Q: The target is a VCBS repeat-containing protein from Ktedonobacteria.
Target sequence: MPRTFQIDARVGHNEQGSTASHFIAQNLHGRILVIEMPGGDVTKARVYTGPQLYGKDDDLIPVTLQFQDVNHDGRPDMIVEFKDTRLIYANDGTGFRPASAADDGLQVLPVQ
Starting minibinder sequence: DNEEELYELLDEILDTLFDAVEKGKKKKPSKKLEKKLLKLAYLMAKVFGGDEGYVPSKATVEFEDNRFTLTFIFEKQ

Here is the predicted structure of the unmutated complex.
Amino acid sequence: MPRTFQIDARVGHNEQGSTASHFIAQNLHGRILVIEMPGGDVTKARVYTGPQLYGKDDDLIPVTLQFQDVNHDGRPDMIVEFKDTRLIYANDGTGFRPASAADDGLQVLPVQ
Amino acid sequence: DNEEELYELLDEILDTLFDAVEKGKKKKPSKKLEKKLLKLAYLMAKVFGGDEGYVPSKATVEFEDNRFTLTFIFEKQ
């Protein structure tokens, strides 16, 4: 059974009602990925790809998500956590992009 | 089960998509890839709560910098 993490979050990617997206974080044979279904609708799926992990038992590492505004633009950004790694994806209003060194002032608050 | 089959198919589709990007062939999906995408749409509906009586009739893929957008059209039977 694949190890999955699922959560709904209002991230502003469904313009017609602010309906939450449904998110699935998955470690697929060591490939870290996130699926977003805007509006919780299976008719559109965005697949964000993370790194391929090659270590022993790395296909067993759980993946989790949290959403915080880390670049202070008023949009919840996506934070993908696995092992000791935290990947930040900035929310650009229509989707997520990997955060870069040009994204100054990134802050991730502790999960409450 | 359907969930395991879904993720195995997704893995296969992602390998195909990454190969197309590396070869600069990220236009329309091939006929073979479209069939796989339709099967993926069916499995996603079964796993994530699609309406019964609807079947996938079309699937498209859009490439972006860090993601693929998959769009499925379902038609009532």
């Amino acid at each position: 059974m694949p190890r999955t993490f699922q959560i709904d979050a209002r991230v502003g990617h469904n313009e017609q009602g602010s309906t939450a997206s449904h998110f699935i974080a998955q470690n697929l044979h060591g490939r870290i990925l996130v699926i977003e279904m805007p509006g919780g609708d299976v008719t559109k799926a965005r697949v964000y790809t993370g790194p391929q992990l090659y270590g022993k038992d790395d296909d067993l590492i759980p993946v989790t998500l949290q959403f915080q505004d880390v670049n202070h633009d008023g949009r919840p950004d996506m934070i993908v956590e696995f092992k000791d790694t935290r990947l930040i994806y900035a929310n650009d209003g229509t989707g997520f992009r990997p955060a870069s060194a040009a994204d100054d002032g990134l802050q991730v608050l502790p999960v409450q | 089960d359907n969930e395991e089959e879904l993720y195995e198919l997704l893995d296969e589709i992602l390998d195909t998509l990454f190969d197309a990007v590396e070869k600069g062939k990220k236009k329309k999906p091939s006929k073979k890839l479209e069939k796989k995408l339709l099967k993926l749409a069916y499995l996603m509906a079964k796993v994530f709560g699609g309406d019964e009586g609807y079947v996938p009739s079309k699937a498209t893929v859009e490439f972006e910098d860090n993601r693929f957008t998959l769009t499925f059209i379902f038609e009532k039977q």
Everything reported here, structures and binding effects alike, is a computational prediction, with no experimental measurement behind it.
Trial 1 puts glutamine in place of Glu8, serine in place of Asp11 and valine in place of Met44. On the binder's first helix, Glu8 hydrogen-bonds the target's His29, while Asp11 packs on Leu28 and forms a salt bridge with Arg31. Met44, on the second helix, packs on the target's Met37. Would the set be worth keeping for binding purposes?

A: No, predicted binding declines sharply, and the starting design remains the current lead. The model finds no settled placement, so there are no new contacts to read. One plausible factor is charge: neither glutamine nor serine carries the negative charge of the acid it replaces.

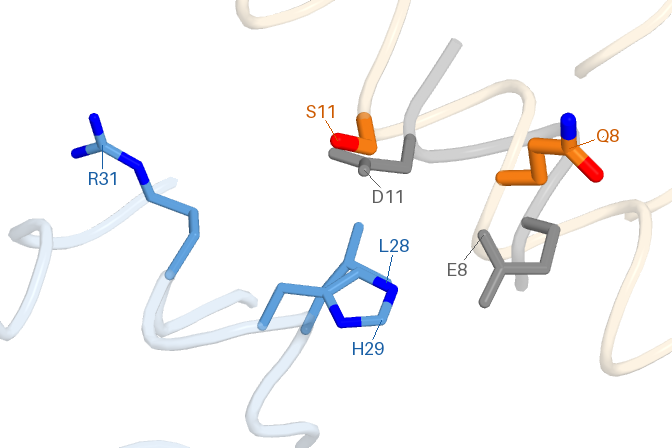
Close-up of serine in place of Asp11 and glutamine in place of Glu8, with the old side chains gray, the new ones orange and the target's Leu28, His29 and Arg31 blue. These views use one predicted model apiece and draw its polar contacts as dashes; a bond that most other predictions lack is treated as absent in the text.

Q: Trial 2 combines methionine in place of Leu10, tryptophan in place of Phe48 and leucine in place of Phe68. Leu10 packs on the target's Leu33, and Phe48, on helix 2, packs on its Ile24 and Met37. Phe68, on the second strand, pairs backbone to backbone with the target's Val47. Stronger binder, weaker binder, or no change?

A: Weaker binder, by a large predicted margin; the starting design stays in front. The complex again has no reliable pose. Tryptophan is bulkier than phenylalanine and may crowd the nonpolar patch, though the trial cannot separate the three substitutions.

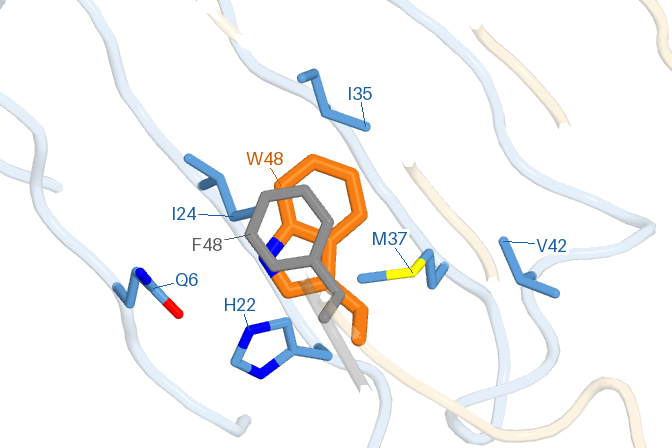
Close-up of tryptophan in place of Phe48, with the target's Gln6, His22, Ile24, Ile35, Met37 and Val42.

Q: Trial 3 has methionine in place of Glu3, tyrosine in place of Leu10 and glutamate in place of Asp11. Glu3 only grazes the target's Met1 and Thr4; Leu10 packs on Leu33, and Asp11 holds Leu28 and Arg31. Does this hurt or help binding to the target?

A: It hurts, and the predicted loss is large, so the current lead is unchanged. No dependable interface is modelled. Tyrosine is larger and more polar than leucine, which may suit the target's nonpolar Leu33 poorly.

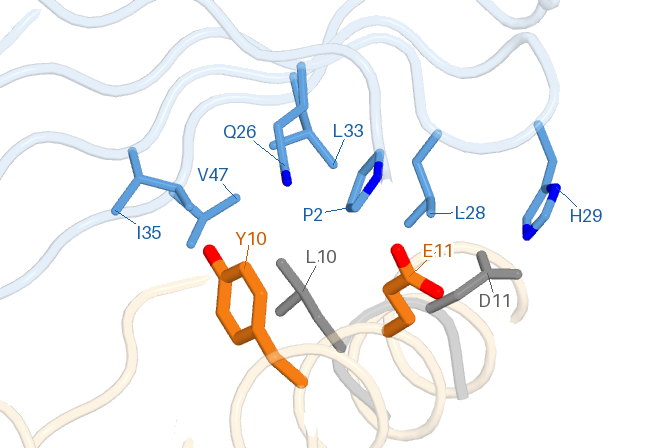
Close-up of glutamate in place of Asp11 and tyrosine in place of Leu10, with the target's Pro2, Gln26, Leu28, His29, Leu33, Ile35 and Val47.

Q: Trial 4 turns to the second strand and the loop before it: arginine in place of Asn66, tyrosine in place of Leu70 and tyrosine in place of Phe72. Asn66 packs on the target's Pro98. Leu70 pairs through its backbone with Ala45, and Phe72 does so with Thr43, which it also packs against. Is the set worth adopting for binding?

A: No, binding is predicted to fall steeply, and the starting design is retained. The model cannot place the binder with confidence. Both tyrosines add a polar group where the side chain was purely nonpolar, a possible but unisolated cause.

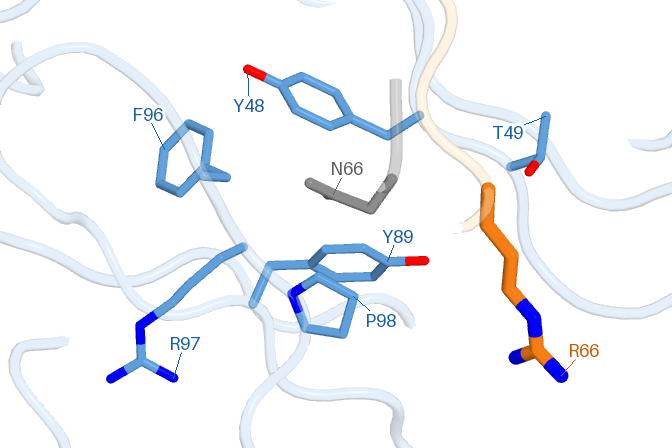
Close-up of arginine in place of Asn66, with the target's Tyr48, Thr49, Tyr89, Phe96, Arg97 and Pro98.

Q: Trial 5 brings methionine in place of Asp1, arginine in place of Glu8 and valine in place of Phe72. Asp1 has no lasting target contact, Glu8 hydrogen-bonds His29, and Phe72 pairs with and packs on Thr43. Which bin: stronger, weaker or unchanged?

A: Weaker binder, with a large predicted drop; the lead does not move. No trustworthy pose emerges. Arginine reverses the charge at position 8, and valine offers less surface than phenylalanine; either could contribute.

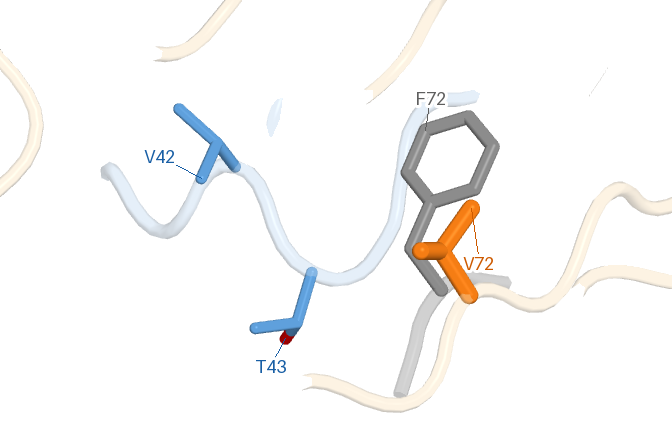
Close-up of valine in place of Phe72, laid onto the earlier design's pose, with the target's Val42 and Thr43.

Q: Trial 6 tries isoleucine in place of Leu14 and threonine in place of Ile73. Leu14, on helix 1, lightly touches the target's Arg31, Leu33 and Val47; Ile73, on strand 2, has no steady contact. Does the pair hurt or help?

A: Neither; predicted binding is about the same, and the starting design is kept. Ile14 still lightly touches Leu33 and Val47, and Thr73 still contacts nothing steadily. That fits a swap between two nonpolar side chains of equal size.

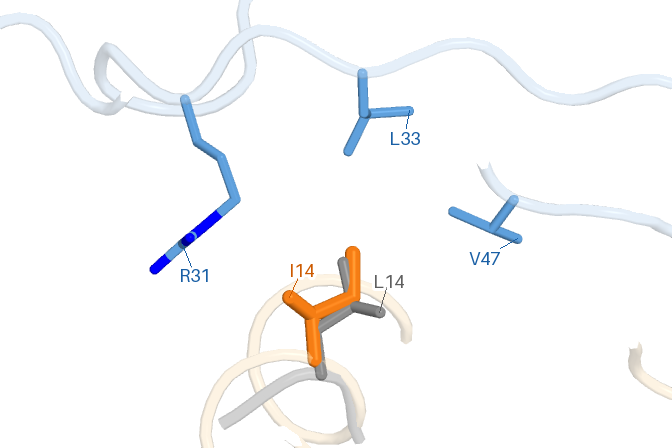
Close-up of isoleucine in place of Leu14, with the target's Arg31, Leu33 and Val47.

Q: Trial 7 places valine in place of Tyr7, isoleucine in place of Phe18 and arginine in place of Phe68. Tyr7 packs on the target's Thr4 and Gln26, Phe18 on Arg31 and Thr49, and Phe68 pairs with the backbone of Val47. Would this be worth keeping?

A: No, binding is expected to decline greatly, and the lead stands. The modelled complex loses its defined arrangement. Three aromatic side chains disappear at once, which probably removes much of the packing surface.

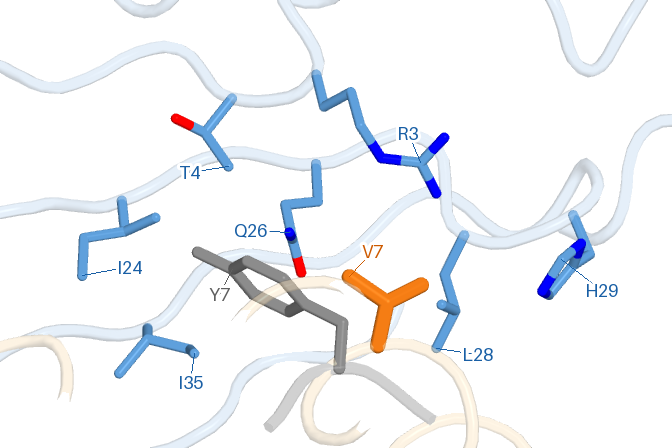
Close-up of valine in place of Tyr7, with the target's Arg3, Thr4, Ile24, Gln26, Leu28, His29 and Ile35.

Q: Trial 8 sets isoleucine in place of Glu3 and tyrosine in place of Asp15. Glu3 grazes Met1 and Thr4 of the target, while Asp15 forms a salt bridge with its Arg31. Stronger, weaker or no change?

A: Weaker binder, by prediction, though the fall is less severe than in the other losing trials so far. The starting design is still the lead. The new pose is unreliable; losing the negative charge opposite Arg31 is a reasonable suspect.

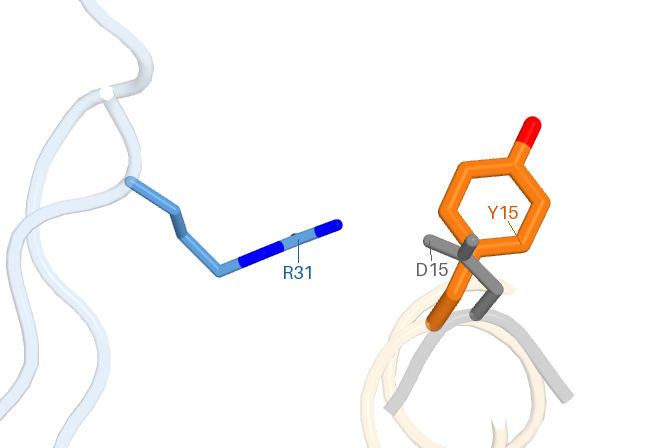
Close-up of tyrosine in place of Asp15, laid onto the earlier design's pose, with the target's Arg31.

Q: Trial 9 joins glutamate in place of Asp11, glycine in place of Asp51 and leucine in place of Phe68. Asp11 packs on Leu28 and bridges to Arg31, Asp51 sits in a loop without steady contact, and Phe68 pairs with Val47's backbone. Hurt or help?

A: It helps, with a large predicted gain, and all three substitutions carry forward in a new current lead. The pose shifts. Glu11 now packs on the target's Leu28 and His29 and hydrogen-bonds His29, Gly51 grazes Val42 and Thr43, and Leu68 pairs with Thr49, adds a backbone hydrogen bond to it and packs on it. Leu14 gains Thr49, Phe48 gains Ile35 and Tyr54 gains Thr43. In exchange, Asn66 leaves Pro98, Arg67 leaves Tyr48 and Leu70 stops pairing with Ala45. Glutamate's longer side chain may favor the His29 contact, but the gain belongs to the set.

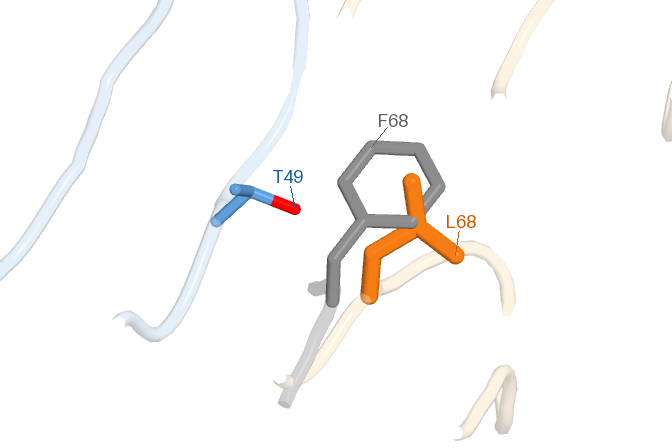
Close-up of leucine in place of Phe68, with the old binder laid onto the new pose and the target's Thr49.

Q: From that lead, trial 10 has threonine in place of Tyr7, glutamate in place of Phe18 and serine in place of Gly51. Tyr7 now hydrogen-bonds the target's Gln26 and packs on it and Leu28; Phe18 packs on Arg31 and Thr49; Gly51 grazes Val42 and Thr43. Worth keeping for binding?

A: No, a steep decline is predicted, and trial 9's design remains the lead. No firm placement survives. Threonine is much smaller than tyrosine and likely covers less of the target.

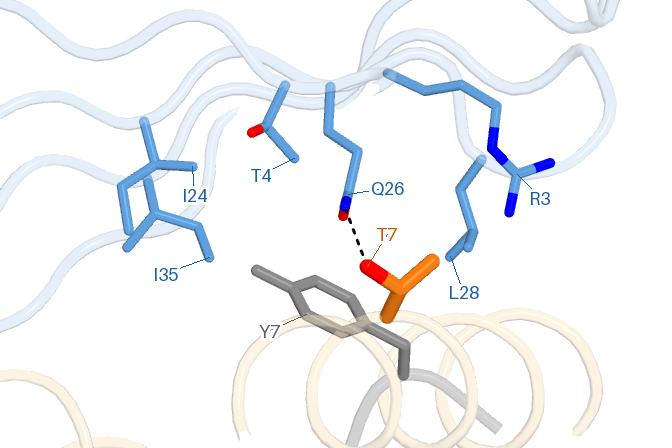
Close-up of threonine in place of Tyr7, with the target's Arg3, Thr4, Ile24, Gln26, Leu28 and Ile35.

Q: Trial 11 uses tyrosine in place of Phe18, alanine in place of Glu64 and isoleucine in place of Phe72. Phe18 packs on Arg31 and Thr49, Glu64, on strand 1, on Pro98, and Phe72 on Val47, all in the target. Which bin?

A: Weaker binder, by a large predicted margin; the lead holds. Tyr18 packs on Leu28 and His29 instead, while Ala64 and Ile72 have no steady contact. Met44 and Phe74 gain Val42, but Leu10 loses Leu28, Phe48 loses Ile35, and Arg67 loses a hydrogen bond to Ala99's backbone. The smaller side chains at 64 and 72 may simply cover too little.

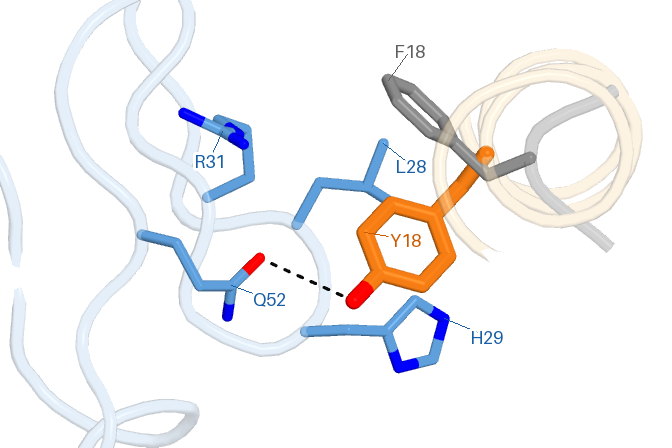
Close-up of tyrosine in place of Phe18, with the old binder laid onto the new pose and the target's Leu28, His29, Arg31 and Gln52.

Q: Trial 12 pairs alanine in place of Phe48 with tyrosine in place of Asp65. Phe48 packs on the target's Ile24, Ile35 and Met37; Asp65, in a loop, grazes Pro98 and Ala99. Does it hurt or help?

A: It hurts, with a large predicted loss, and the lead is unchanged. The model gives no consistent interface. Alanine is probably too small to cover the three nonpolar residues Phe48 covered.

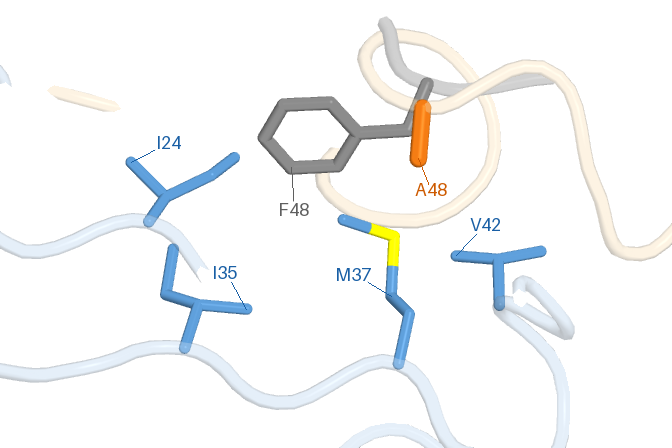
Close-up of alanine in place of Phe48, laid onto the earlier design's pose, with the target's Ile24, Ile35, Met37 and Val42.

Q: Trial 13 repeats alanine in place of Phe48, now with methionine in place of Tyr7 and serine in place of Ala45. Tyr7 holds Gln26 and Leu28, Phe48 covers Ile24, Ile35 and Met37, and Ala45, on helix 2, grazes Val42. Should it be adopted?

A: No, predicted binding again drops heavily, and the lead stays. No pose can be relied on. Both helices lose an aromatic side chain, a likely cost in packing.

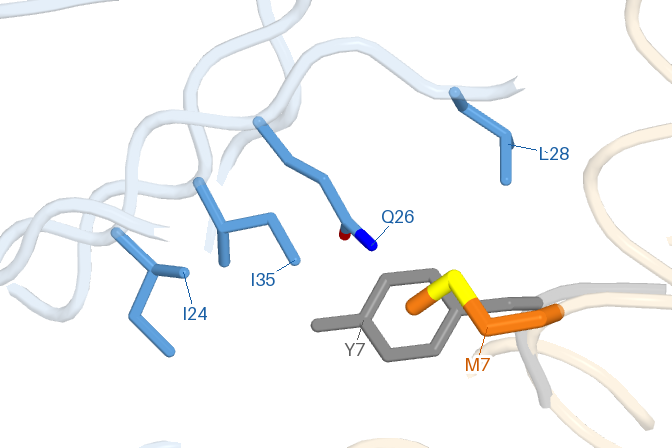
Close-up of methionine in place of Tyr7, laid onto the earlier design's pose, with the target's Ile24, Gln26, Leu28 and Ile35.

Q: Trial 14 places isoleucine in place of Leu14 and isoleucine in place of Leu70. Leu14 packs on the target's Thr49; Leu70 pairs with and packs on Val47. Stronger, weaker or no change?

A: Stronger binder, by a clear predicted margin, and both substitutions join the current lead. Ile14 packs on Arg31 as well as Thr49. Ile70 keeps its backbone pairing but not its packing on Val47. Nearby, Thr71 gains Arg46, and Phe72 pairs with and packs on Ala45. The extra contacts may explain the gain, which cannot be divided between the two.

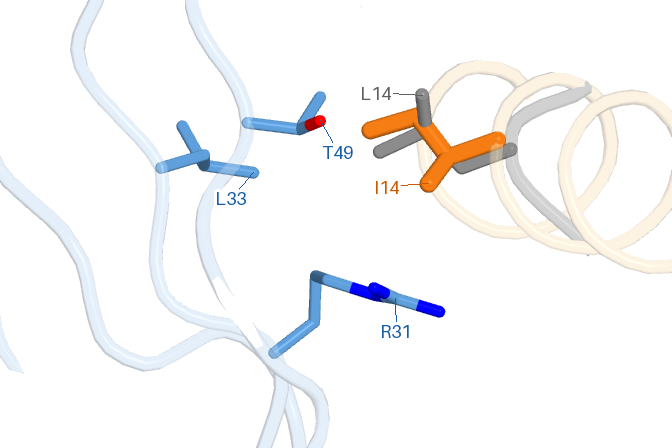
Close-up of isoleucine in place of Leu14, with the target's Arg31, Leu33 and Thr49.

Q: Trial 15 tests valine in place of Tyr7, leucine in place of Phe18 and methionine in place of Arg67. Tyr7 holds Gln26 and Leu28, and Phe18 packs on Arg31 and Thr49. Arg67's side chain hydrogen-bonds the backbone of the target's Ile88 and packs on Tyr89 and Pro98. Hurt or help?

A: It hurts, and badly by prediction; trial 14's design stays the lead. Val7 packs only on Pro2, and Leu18 merely grazes Arg31. Met67 packs on Tyr48, Tyr89, Arg97 and Pro98, but its nonpolar side chain cannot replace arginine's hydrogen bond. Ile14 also loses Arg31, and Glu64 loses Pro98.

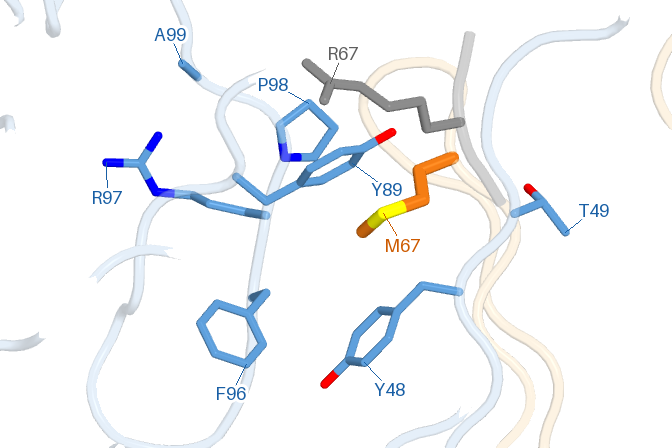
Close-up of methionine in place of Arg67, with the target's Tyr48, Thr49, Tyr89, Phe96, Arg97, Pro98 and Ala99.

Q: Trial 16 makes it glutamine in place of Ile14, valine in place of Ala45 and lysine in place of Leu68. Ile14 packs on Arg31 and Thr49, Ala45 grazes Val42, and Leu68 pairs with, hydrogen-bonds through its backbone to, and packs on Thr49. Worth keeping?

A: No, a large decline is predicted, and the lead is kept. Gln14 packs on Leu28 and Arg31, Val45 packs on Val42, and Lys68 retains only the backbone pairing. Met44 gains Val42, Thr69 gains Arg46 and Ile70 packs on Val47, while Arg67 loses its bond to Ile88 and Phe72 its pairing with Ala45. Polar and charged side chains replacing nonpolar ones may be costly, but these mixed contacts do not fully explain so large a drop.

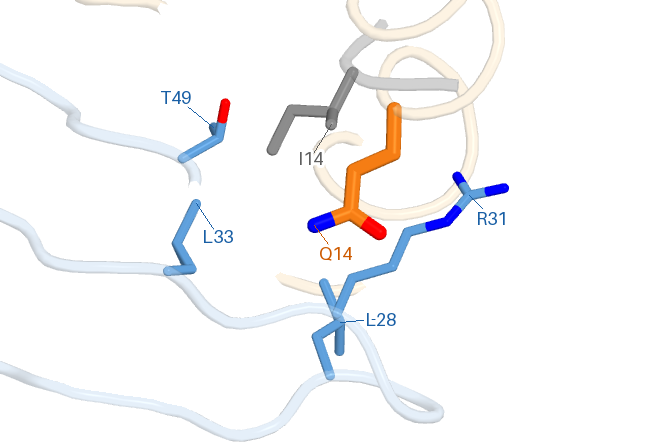
Close-up of glutamine in place of Ile14, with the target's Leu28, Arg31, Leu33 and Thr49.

Q: Trial 17 offers alanine in place of Leu10, aspartate in place of Glu11 and alanine in place of Gly50. Leu10 packs on the target's Leu33, Glu11 packs on Leu28 and His29 and hydrogen-bonds His29, and Gly50, in a loop, grazes Asp41, Val42 and Thr43. Which bin?

A: Weaker binder, with a large predicted loss; the lead is untouched. The binder has no stable predicted position. Alanine probably leaves Leu33 less well covered, and aspartate is shorter than glutamate.

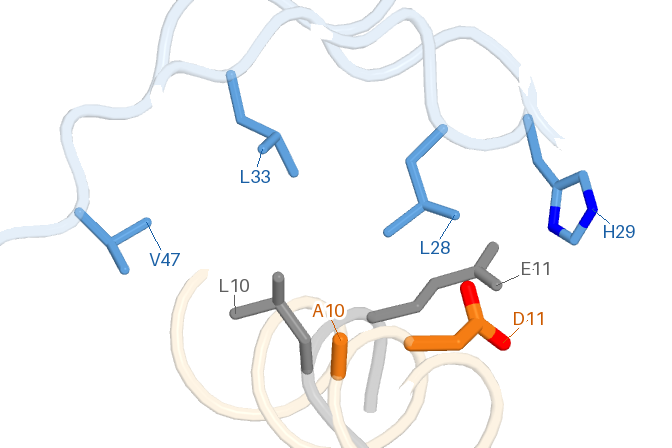
Close-up of aspartate in place of Glu11 and alanine in place of Leu10, laid onto the earlier design's pose, with the target's Leu28, His29, Leu33 and Val47.

Q: Trial 18 puts alanine in place of Asp15, glutamine in place of Arg67 and lysine in place of Leu68. Asp15 now only grazes Arg31, Arg67 holds Ile88, Tyr89 and Pro98, and Leu68 pairs with and packs on Thr49. Hurt or help?

A: It hurts, by a plain rather than a large predicted margin, and the lead remains. Ala15 and Lys68 have no steady contact, and Gln67 packs only on Pro98. Ile70 shifts its backbone pairing from Val47 to Thr49 and adds a backbone hydrogen bond there; Met44 gains Val42, while Thr69 loses Tyr48 and Thr71 loses Arg46. Lysine's charge is a poor replacement for leucine's nonpolar packing, which may be part of the cost.

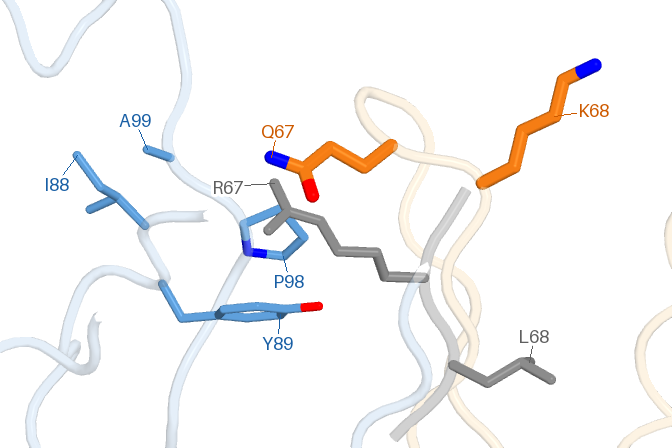
Close-up of glutamine in place of Arg67 and lysine in place of Leu68, with the old binder laid onto the new pose and the target's Ile88, Tyr89, Pro98 and Ala99.

Q: Trial 19 swaps in tryptophan in place of Ile14 and leucine in place of Phe18. Both old residues pack on the target's Arg31 and Thr49. Would it be worth adopting?

A: No, binding is predicted to decline sharply, and the lead is kept. No credible pose results. Tryptophan is far larger than isoleucine and may not fit, while leucine lacks phenylalanine's aromatic ring.

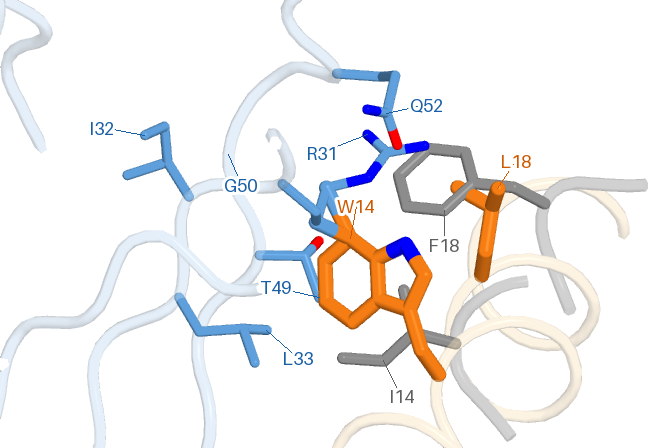
Close-up of tryptophan in place of Ile14 and leucine in place of Phe18, with the target's Arg31, Ile32, Leu33, Thr49, Gly50 and Gln52.

Q: Which design is best overall, then?

A: The one from trial 14, predicted to bind far more strongly than the start. It carries Glu11, Ile14, Gly51, Leu68 and Ile70.
Best design: DNEEELYELLEEIIDTLFDAVEKGKKKKPSKKLEKKLLKLAYLMAKVFGGGEGYVPSKATVEFEDNRLTITFIFEKQ

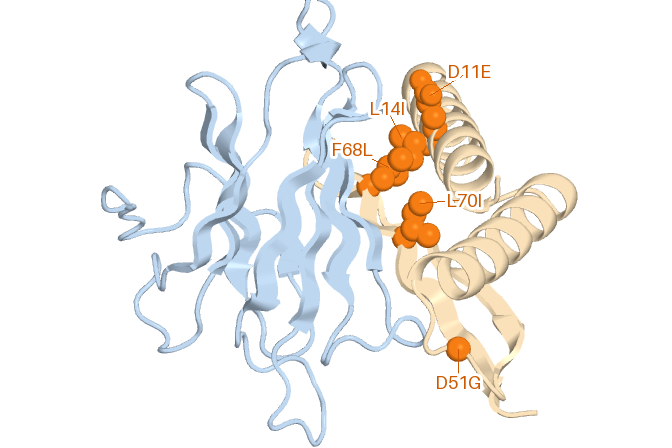
The whole final complex, with the target pale blue, the binder pale orange and the side chains that differ from the start shown as orange spheres.

Q: What does this target want from a binder?

A: The predictions favor a first helix with Tyr7 on Gln26 and Leu28, Leu10 on Leu33, and Phe18 on Arg31 and Thr49. Every replacement tried at these positions sits in a losing set, including close relatives such as methionine at 10 and tyrosine at 18. Between them, position 11 favors an acid, with glutamate reaching His29 in the best design, and position 14 favors a mid-sized nonpolar side chain; glutamine and tryptophan there both accompany large losses. An acid at 15 also looks worth keeping near Arg31.

On the second helix, Phe48 suits the nonpolar patch of Ile24, Ile35 and Met37, where both larger tryptophan and smaller alanine appear in losing sets. On the second strand, backbone pairing with Ala45, Val47 and Thr49 carries much of the contact. Leucine at 68 and phenylalanine at 72 look favorable, as does arginine at 67, which reaches Ile88, Tyr89 and Pro98.

What to avoid is trimming the aromatic residues or putting lysine or arginine at 68. These lessons keep some doubt, because every substitution was tried alongside others, and leucine at 68 and glutamate at 11 each appear in a losing set as well as in the best design.